Swapping side chains in a minibinder against a DUF3168 protein

The target is a bacterial DUF3168 domain-containing protein.

Target sequence: MNDYNILQALRGVYVTSTTTTSDNTSYIDPPESFSPYGKPLWFDEDFIPATSDTMGKTKQSGDSDRGIYQITVYTPINVGDYGKSMSDAVSAIKAVFFNGASNVYQGQKVDILDVTAQGQSENESWVRRIISINYLTFSTR

Starting binder sequence: HRRRLRGIAFLSPDGRNLYTEVVDEDGNVLDSMRTRLPAGMRVSAEVLELLAERHLRRYRRMVAQ

The two are predicted to dock like this:
């Protein structure tokens, strides 16, 4: 439940991006009908909650939890725009995820600590950039 | 068709990189993703397995029509 509230708080920030639409994101466990085929731009979502570095205290109150919310941007290979669509999409994601951004879902606050984008890579069909969003939470209050 | 591919996930020896890969039955890496982890961040084996499975599903969607 707490993980879901964390994820929803992060999604609440994500959906404010100007680059997202109702059908261009493959959220975790997407409907079977989601298909990247034919899309000029699409996104994938990963959620990497961390266990805190242990000091023998795993109490929730007063302790912070960290993790990574990861958005991967995809454009088709050989689109011919010299990287403009990928650059615009990455910038739009960074416009809403930045150090100091925050959101709350069902009492769960999430603070954004750091946002980094990896260099471009590609496979046979897609150009890809991975955006890692380092977040901080404080469990139950 | 789906049974011929596997997703795997693992950490670098220093714990600072998380890799997920899609591999075929011969062990060829068909797709690979890397996440740089902050120092001191731990990722459980359960989370690694989930990430590997998600990468495999994503890859299959990328190559399907």
């Amino acid at each position: 439940m707490n993980d879901y509230n964390i994820l929803q708080a992060l999604r609440g920030v994500y959906v404010t991006s100007t680059t997202t639409t109702s059908d261009n994101t493959s959220y975790i466990d997407p409907p079977e009908s989601f298909s990247p085929y034919g899309k000029p731009l699409w996104f994938d979502e990963d959620f990497i909650p961390a266990t805190s570095d242990t000091m023998g205290k795993t109490k929730q109150s007063g302790d912070s939890d960290r993790g990574i919310y990861q958005i991967t941007v995809y454009t088709p290979i050989n689109v011919g725009d010299y990287g403009k669509s990928m650059s615009d999409a990455v910038s739009a994601i960074k416009a809403v995820f930045f150090n100091g951004a925050s959101n709350v879902y069902q009492g769960q606050k999430v603070d954004i600590l750091d946002v980094t984008a990896q260099g471009q890579s590609e496979n046979e069909s897609w150009v890809r950039r991975i955006i890692s969003i380092n977040y901080l939470t404080f469990s139950t209050r | 068709h789906r049974r011929r591919l596997r997703g795997i996930a693992f950490l670098s020896p220093d714990g600072r990189n998380l890799y997920t890969e899609v591999v075929d039955e011969d062990g060829n890496v068909l797709d690979s993703m890397r996440t740089r982890l902050p120092a001191g961040m731990r990722v459980s084996a359960e989370v690694l397995e989930l990430l590997a499975e998600r990468h495999l599903r994503r890859y299959r969607r990328m190559v399907a029509q």

Each effect described here rests on a computer's assessment of a predicted structure, so neither structures nor outcomes are measured.

With the starting binder as the template, what does p.Arg54His/p.Arg57Tyr do in its helix?

Prediction: Binding is expected to stay about the same. Arg54 packs on target Ile28 and forms a salt bridge with target Asp46, while His54 hydrogen-bonds to target Asp44 and Asp46, perhaps an even trade. Position 57 only grazes the target either way. The template, always the best design so far, stays.

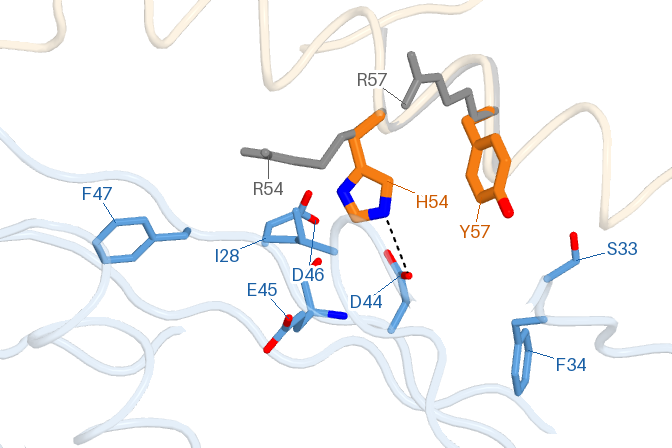
The p.Arg54His/p.Arg57Tyr site near target Asp44 and Asp46, with old side chains gray, new ones orange and target residues blue. Each close-up shows one of several predicted models, with close polar atoms joined by dashes; the text counts only contacts that most of the models share.

How does the binder respond to p.Met41Lys/p.Leu51Tyr, in a loop and the helix?

Prediction: This mutant is predicted to impair binding severely. Met41 lies against target Ala50, Gly67 and Ile68, and Leu51 against target Ile48. Charge or bulk may suit these nonpolar spots poorly, but the mutant cannot be placed reliably, so the cause stays open.

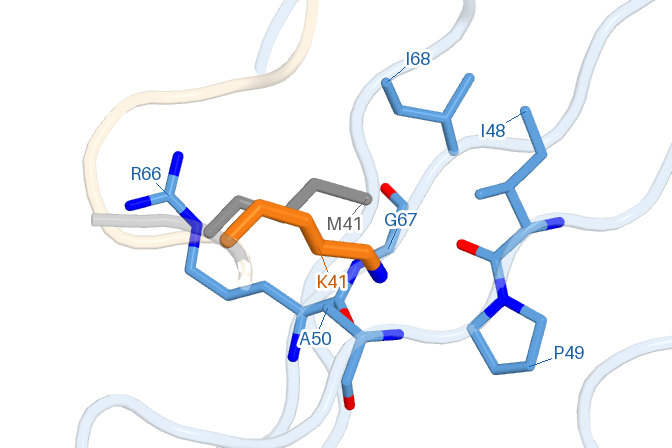
The p.Met41Lys swap, laid onto the template's pose, near target Ala50, Gly67 and Ile68.

What follows from p.Asp31Thr/p.Leu51Ile, in the third strand and the helix?

Prediction: The pair is predicted to impair binding greatly. Ile51 still packs on target Ile48, but uncharged Thr31 cannot keep the salt bridge from Asp31 to target Arg128. That lost charge pair is the likelier cause.

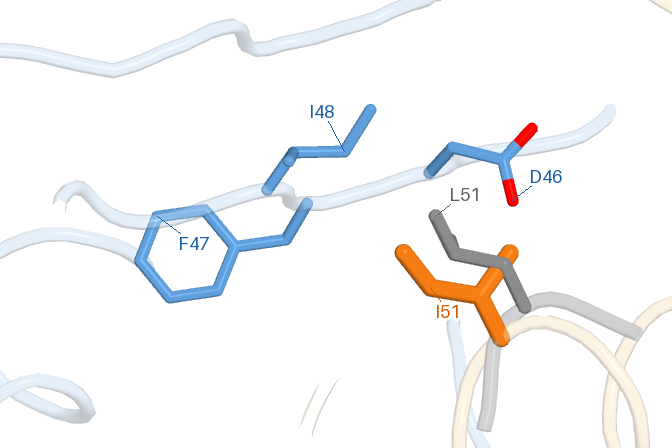
The p.Leu51Ile swap beside target Asp46, Phe47 and Ile48.

What about p.Met41Ala/p.Leu51Gln?

Prediction: Little change in binding is predicted, and the template stays. Ala41 gives up most of the methionine's packing. Gln51 keeps the contact with target Ile48 and adds a hydrogen bond to the target's Phe47 backbone, while binder Gly40 gains a backbone bond with target Asp53. The gains may offset the loss.

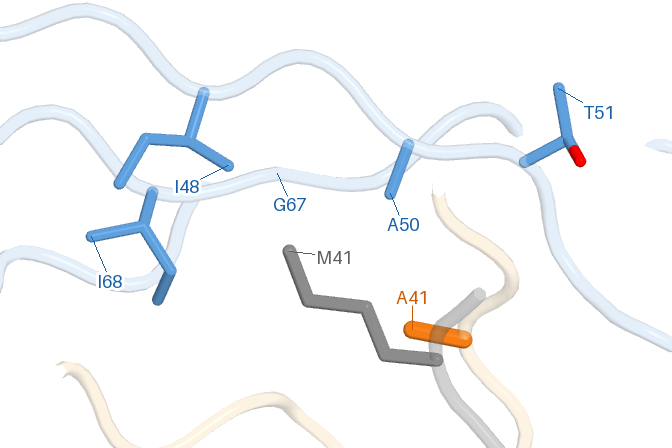
The p.Met41Ala swap near target Ala50, Thr51 and Ile68.

How does p.Met33Asp/p.Met62Val, in the third strand and late in the helix, fare?

Prediction: It is predicted to impair binding. Asp33 gains a salt bridge with target Arg128 and still meets target Ile130, but loses target Thr72. The shorter Val62 keeps target Trp42 and Trp126 but no longer reaches target Tyr74. The new charge pair apparently cannot repay the lost packing.

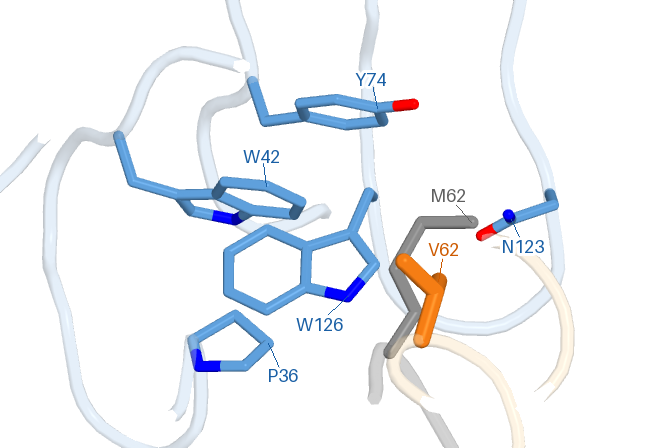
The p.Met62Val swap among target Trp42, Tyr74 and Trp126.

What is the effect of p.Leu51His/p.Arg58Lys, both in the helix?

Prediction: This mutant is predicted to improve binding, and it becomes the template. Leu51 packs only on target Ile48, whereas His51 also lies against target Asp46, plausibly suiting a border between nonpolar and acidic surface. Lys58 keeps the arginine's salt bridges with target Asp44 and Asp46. The contacts change more at 51, though neither swap is tested alone.

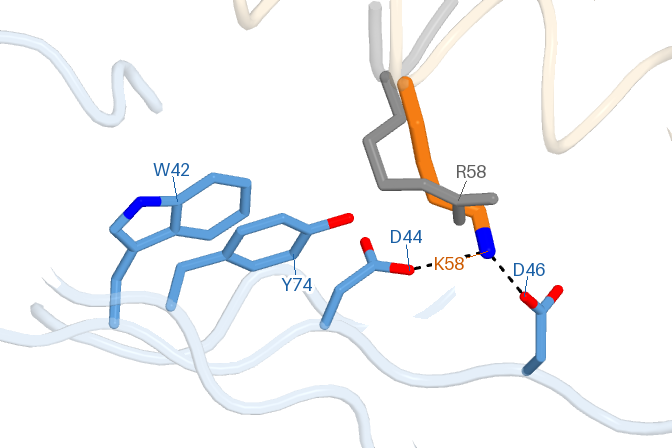
The p.Arg58Lys swap facing target Asp44 and Asp46.

What happens with p.Thr20Arg/p.Met62Tyr, in the second strand and the helix?

Prediction: The two swaps are predicted to improve binding, and both are carried forward. Thr20 has no lasting contact, but the long, positive Arg20 reaches target Asp46 for a salt bridge and hydrogen-bonds to target Gln70. Where Met62 packs on target Trp42, Tyr74 and Trp126, Tyr62 sets its ring against target Ser26, Phe34, Pro36 and Trp42. It also hydrogen-bonds to Ser26, and its backbone bonds to target Tyr37 and Trp126. Either swap could supply the gain.

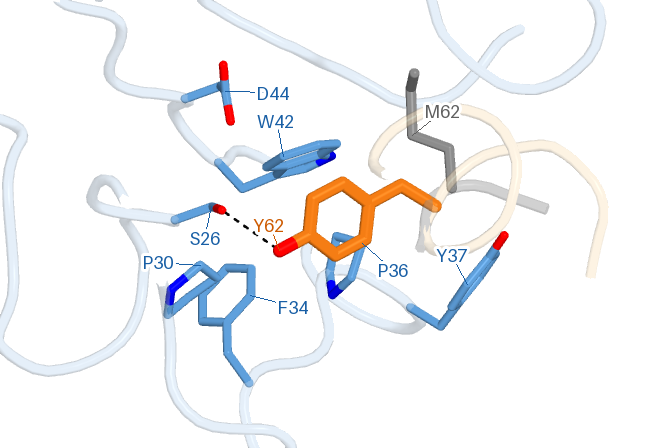
The p.Met62Tyr swap among target Ser26, Phe34, Pro36 and Trp42.

How does p.Arg20Leu/p.Tyr62Trp compare with this template?

Prediction: It is predicted to impair binding heavily. Leu20 cannot make the arginine's polar bonds and loses contact with the target. Trp62 leaves the tyrosine's pocket and packs on target Tyr74 instead. Both losses probably contribute.

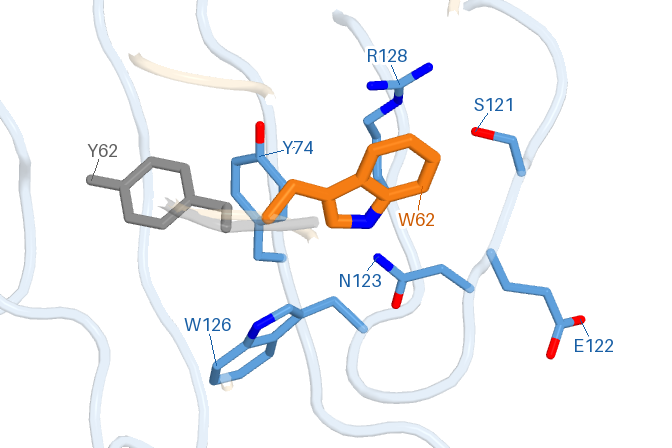
The p.Tyr62Trp swap near target Tyr74 and Trp126, with the old binder laid onto the new pose.

And p.Asp31His/p.Tyr62Trp?

Prediction: Here too the swaps are predicted to impair binding greatly. This time Trp62 stays in the pocket and keeps a hydrogen bond to target Ser26. His31, however, loses the salt bridge with target Arg128 and the packing on target Asn123. As with Thr31, the missing negative charge is a suspect, although the tryptophan may share the blame.

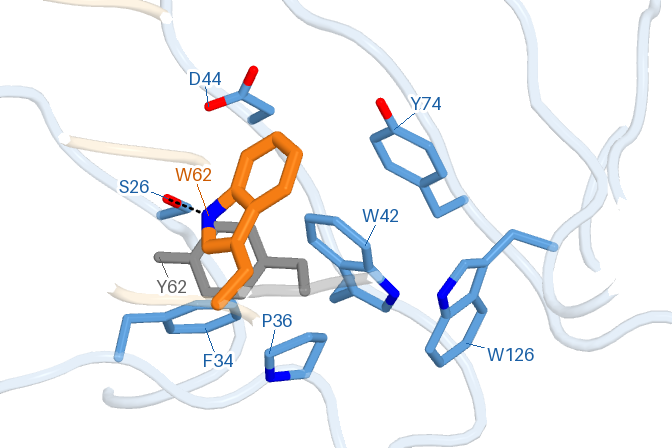
The p.Tyr62Trp swap among target Ser26, Phe34, Pro36, Trp42 and Asp44.

What does p.Arg2Glu/p.Met33Tyr do, in the N-terminal loop and the third strand?

Prediction: The mutant is predicted to impair binding sharply. Position 2 makes no lasting contact before or after. Tyr33 keeps the methionine's packing on target Ile130 and adds contacts with target Arg128 and Tyr74, while binder Arg36 loses a backbone bond to target Gln118. A rigid ring may disturb the strand, but the contacts do not explain so large a drop.

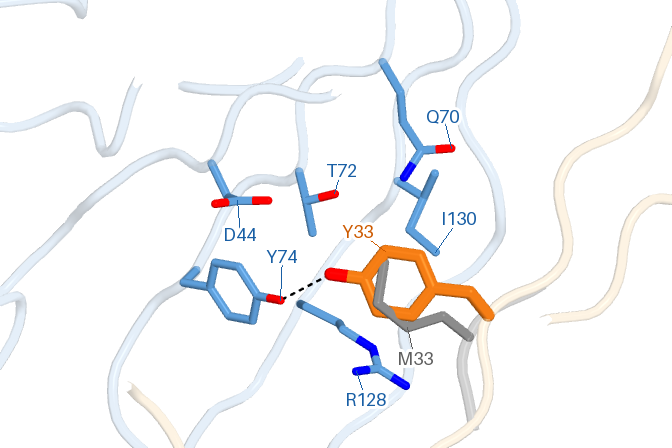
The p.Met33Tyr swap near target Tyr74, Arg128 and Ile130.

Where does p.Lys58Arg/p.Val63Ala, both in the helix, leave the binder?

Prediction: Predicted binding hardly moves, so neither swap is kept. Arg58 pairs with target Asp44 as lysine does, and also with target Asp46. Ala63 loses the valine's packing on target Asn123 and Glu124 but retains a backbone bond to target Ser125. The effects are either small or cancel out.

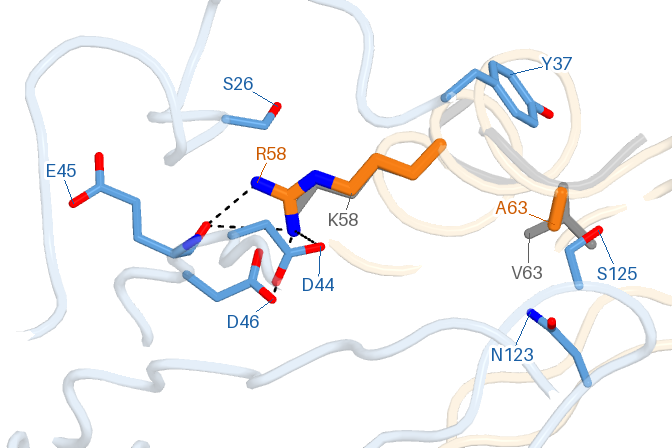
The p.Lys58Arg/p.Val63Ala site with target Asp44, Asp46, Asn123 and Ser125.

What comes of p.Ser32Ala/p.Lys58Tyr, in the third strand and the helix?

Prediction: These swaps are predicted to impair binding markedly. Position 32 bonds to target Arg128 through its backbone, and alanine preserves that. Tyr58 abandons target Asp44 and Glu45 for target Trp42, Tyr74 and Asn123. The bulky ring's move away from the acidic patch is the more visible change and may be the cause.

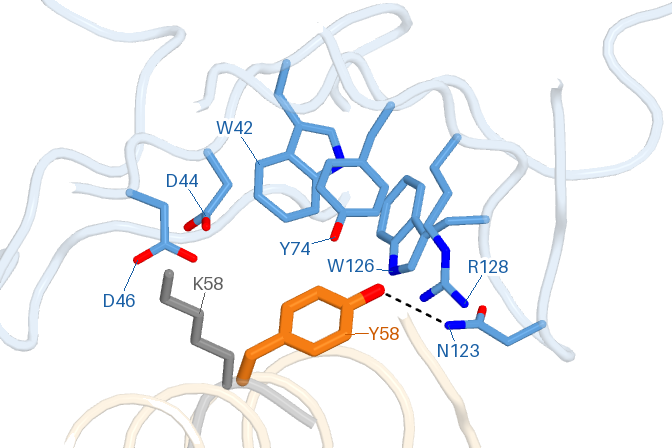
The p.Lys58Tyr swap near target Trp42, Asp44, Tyr74 and Asn123.

What is expected of p.Leu18Ala/p.Lys58Leu, in the second strand and the helix?

Prediction: Binding is modelled as roughly unchanged, and the template stays. Leu18 only brushes target Ile48, so alanine gives up little. Leu58 loses the salt bridge but still packs on target Asp44. Positive charge at 58 thus seems dispensable, which suggests that the trouble with Tyr58 lies in its size or placement.

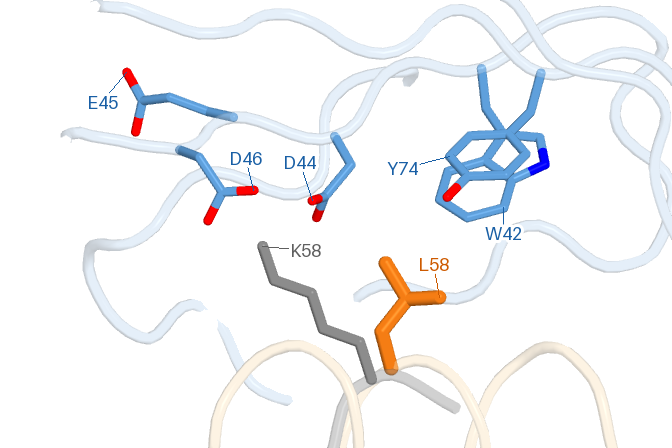
The p.Lys58Leu swap beside target Asp44, Glu45 and Asp46.

How does p.Met41Ile/p.His55Phe, in the loop and the helix, perform?

Prediction: It is predicted to improve binding and becomes the template. Ile41 keeps target Ala50 and trades target Ile48, Gly67 and Ile68 for target Arg66. Binder Gly40 gains a backbone bond with target Asp53, so the branched side chain may help seat the loop. Neither residue at 55 holds a contact with the target, so any benefit from Phe55 is probably indirect.

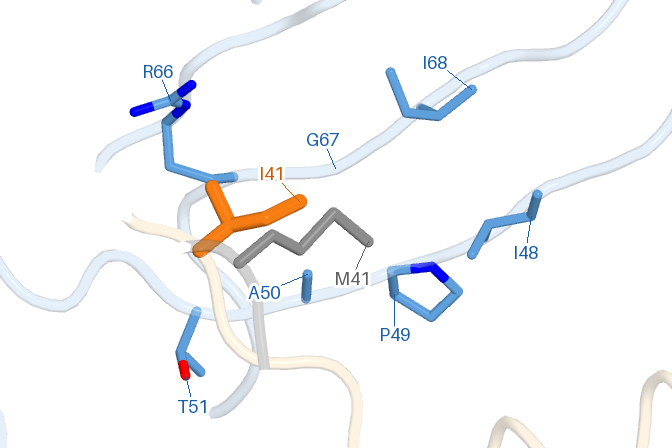
The p.Met41Ile swap near target Ala50, Arg66 and Ile68.

What does p.Met33Asp/p.Lys58Arg do to this template?

Prediction: The pair is predicted to impair binding. Arg58 preserves the salt bridges with target Asp44 and Asp46. Asp33 still meets target Ile130 but loses the methionine's packing on target Arg128. Since an earlier mutant tolerates Arg58, the short, charged aspartate on a nonpolar spot is the likelier problem.

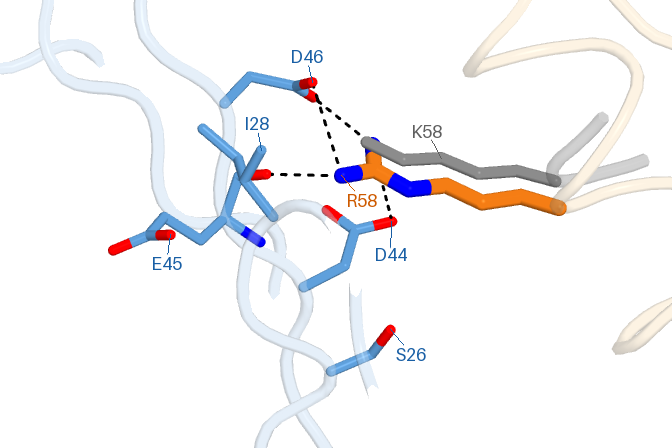
The p.Lys58Arg swap facing target Asp44, Glu45 and Asp46.

What results from p.Leu37Glu/p.Tyr62Met, in the loop and the helix?

Prediction: This mutant is predicted to impair binding strongly. Met62 returns to target Trp42, Tyr74 and Trp126, giving up target Ser26, Phe34 and Pro36. Leu37 only skims target Ile68, while Glu37 packs on it and hydrogen-bonds to target Asn134. However, binder Pro38 loses both of those partners and Gly40 loses its backbone bond, so a disturbed loop may add to the cost.

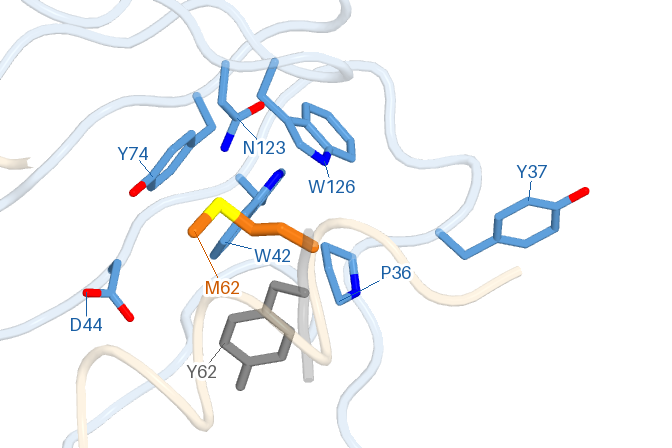
The p.Tyr62Met swap near target Trp42, Tyr74 and Trp126.

How about p.Arg20Glu/p.Tyr62Phe?

Prediction: Together they are predicted to impair binding severely. Phe62 keeps the tyrosine's packing and backbone bonds, missing only the hydrogen bond to target Ser26. Glu20 loses target Asp46 and Gln70, and its negative charge would be repelled by the aspartate. That reversal probably matters most, though the missing hydroxyl may count too.

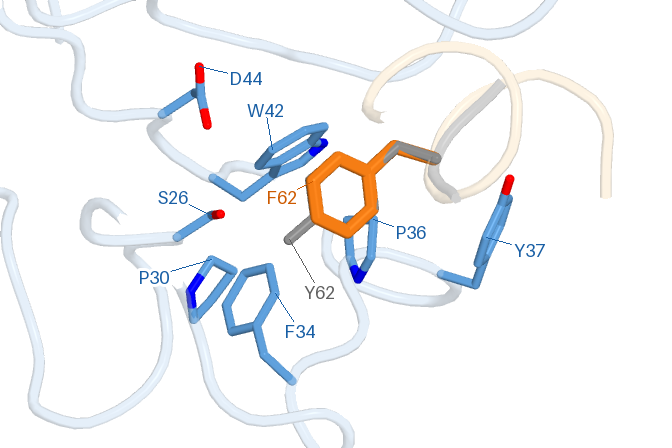
The p.Tyr62Phe swap among target Ser26, Phe34, Pro36 and Trp42.

What is the outcome of p.Asp31Asn/p.Arg61Gly, in the third strand and the helix?

Prediction: The swaps are predicted to impair binding greatly. Asn31 reduces the salt bridge with target Arg128 to a hydrogen bond and loses target Asn123. Arg61 hydrogen-bonds to the target backbone at Pro31, Glu32 and Phe34, which glycine cannot reach. Glycine may also loosen the helix.

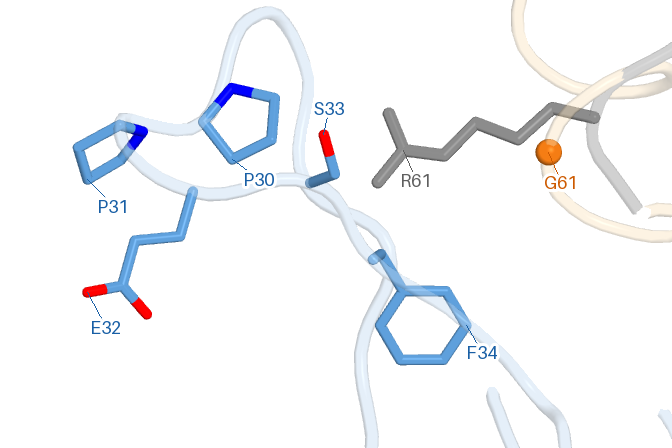
The p.Arg61Gly swap beside target Pro31, Glu32 and Phe34.

How does the binder fare with p.Met33Ala/p.Tyr62Glu?

Prediction: This mutant is predicted to impair binding drastically, and no reliable placement on the target emerges. Alanine presumably cannot cover target Arg128 and Ile130 as Met33 does, and glutamate would bring a charge to the largely nonpolar pocket that holds Tyr62.

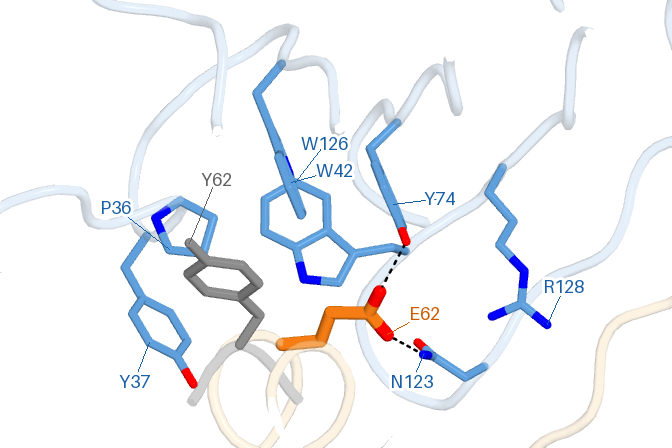
The p.Tyr62Glu swap near target Pro36, Trp42 and Trp126.

The best design overall is p.Thr20Arg/p.Met41Ile/p.Leu51His/p.His55Phe/p.Arg58Lys/p.Met62Tyr. It is predicted to improve binding greatly over the starting binder, and its interface is modelled with confidence.

Final binder sequence: HRRRLRGIAFLSPDGRNLYREVVDEDGNVLDSMRTRLPAGIRVSAEVLELHAERFLRKYRRYVAQ

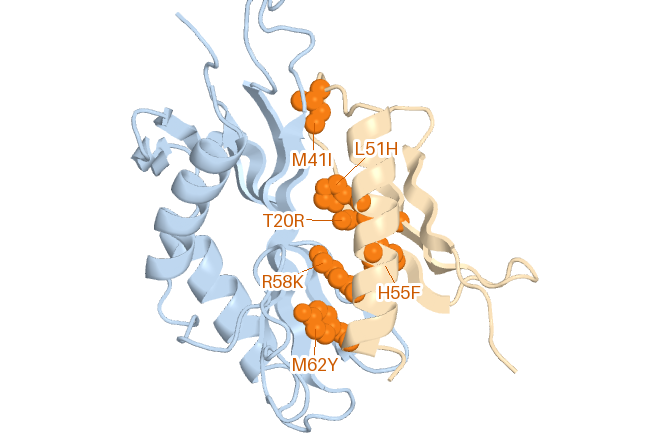
The whole final complex, with the target pale blue, the binder pale orange and side chains that differ from the start as orange spheres.

What does this target want from a binder? Because swaps come in pairs, the role of each position is an inference. The predictions favor a third strand that makes backbone bonds to target Arg128 and Gln118, with aspartate at 31 to pair with Arg128 and a flexible, nonpolar methionine at 33 over target Ile130. They favor arginine at 20 for target Asp46 and Gln70, and tyrosine at 62 to fill the pocket of target Phe34, Pro36 and Trp42 while bonding to target Ser26.

Around these, the predictions favor isoleucine at 41 against target Ala50, histidine at 51 between target Asp46 and Ile48, and arginine at 61 for the target's loop backbone. Phe55 accompanies Ile41 without a clear interface role. Position 58 is more forgiving, taking lysine, arginine or leucine against target Asp44.

The predictions argue against replacing Asp31, Met33, Arg20 or Tyr62, and especially against negative charge at 20, 33 or 62. Mutants carrying Glu37, Lys41 with Tyr51, Tyr58 or Gly61 also fare poorly.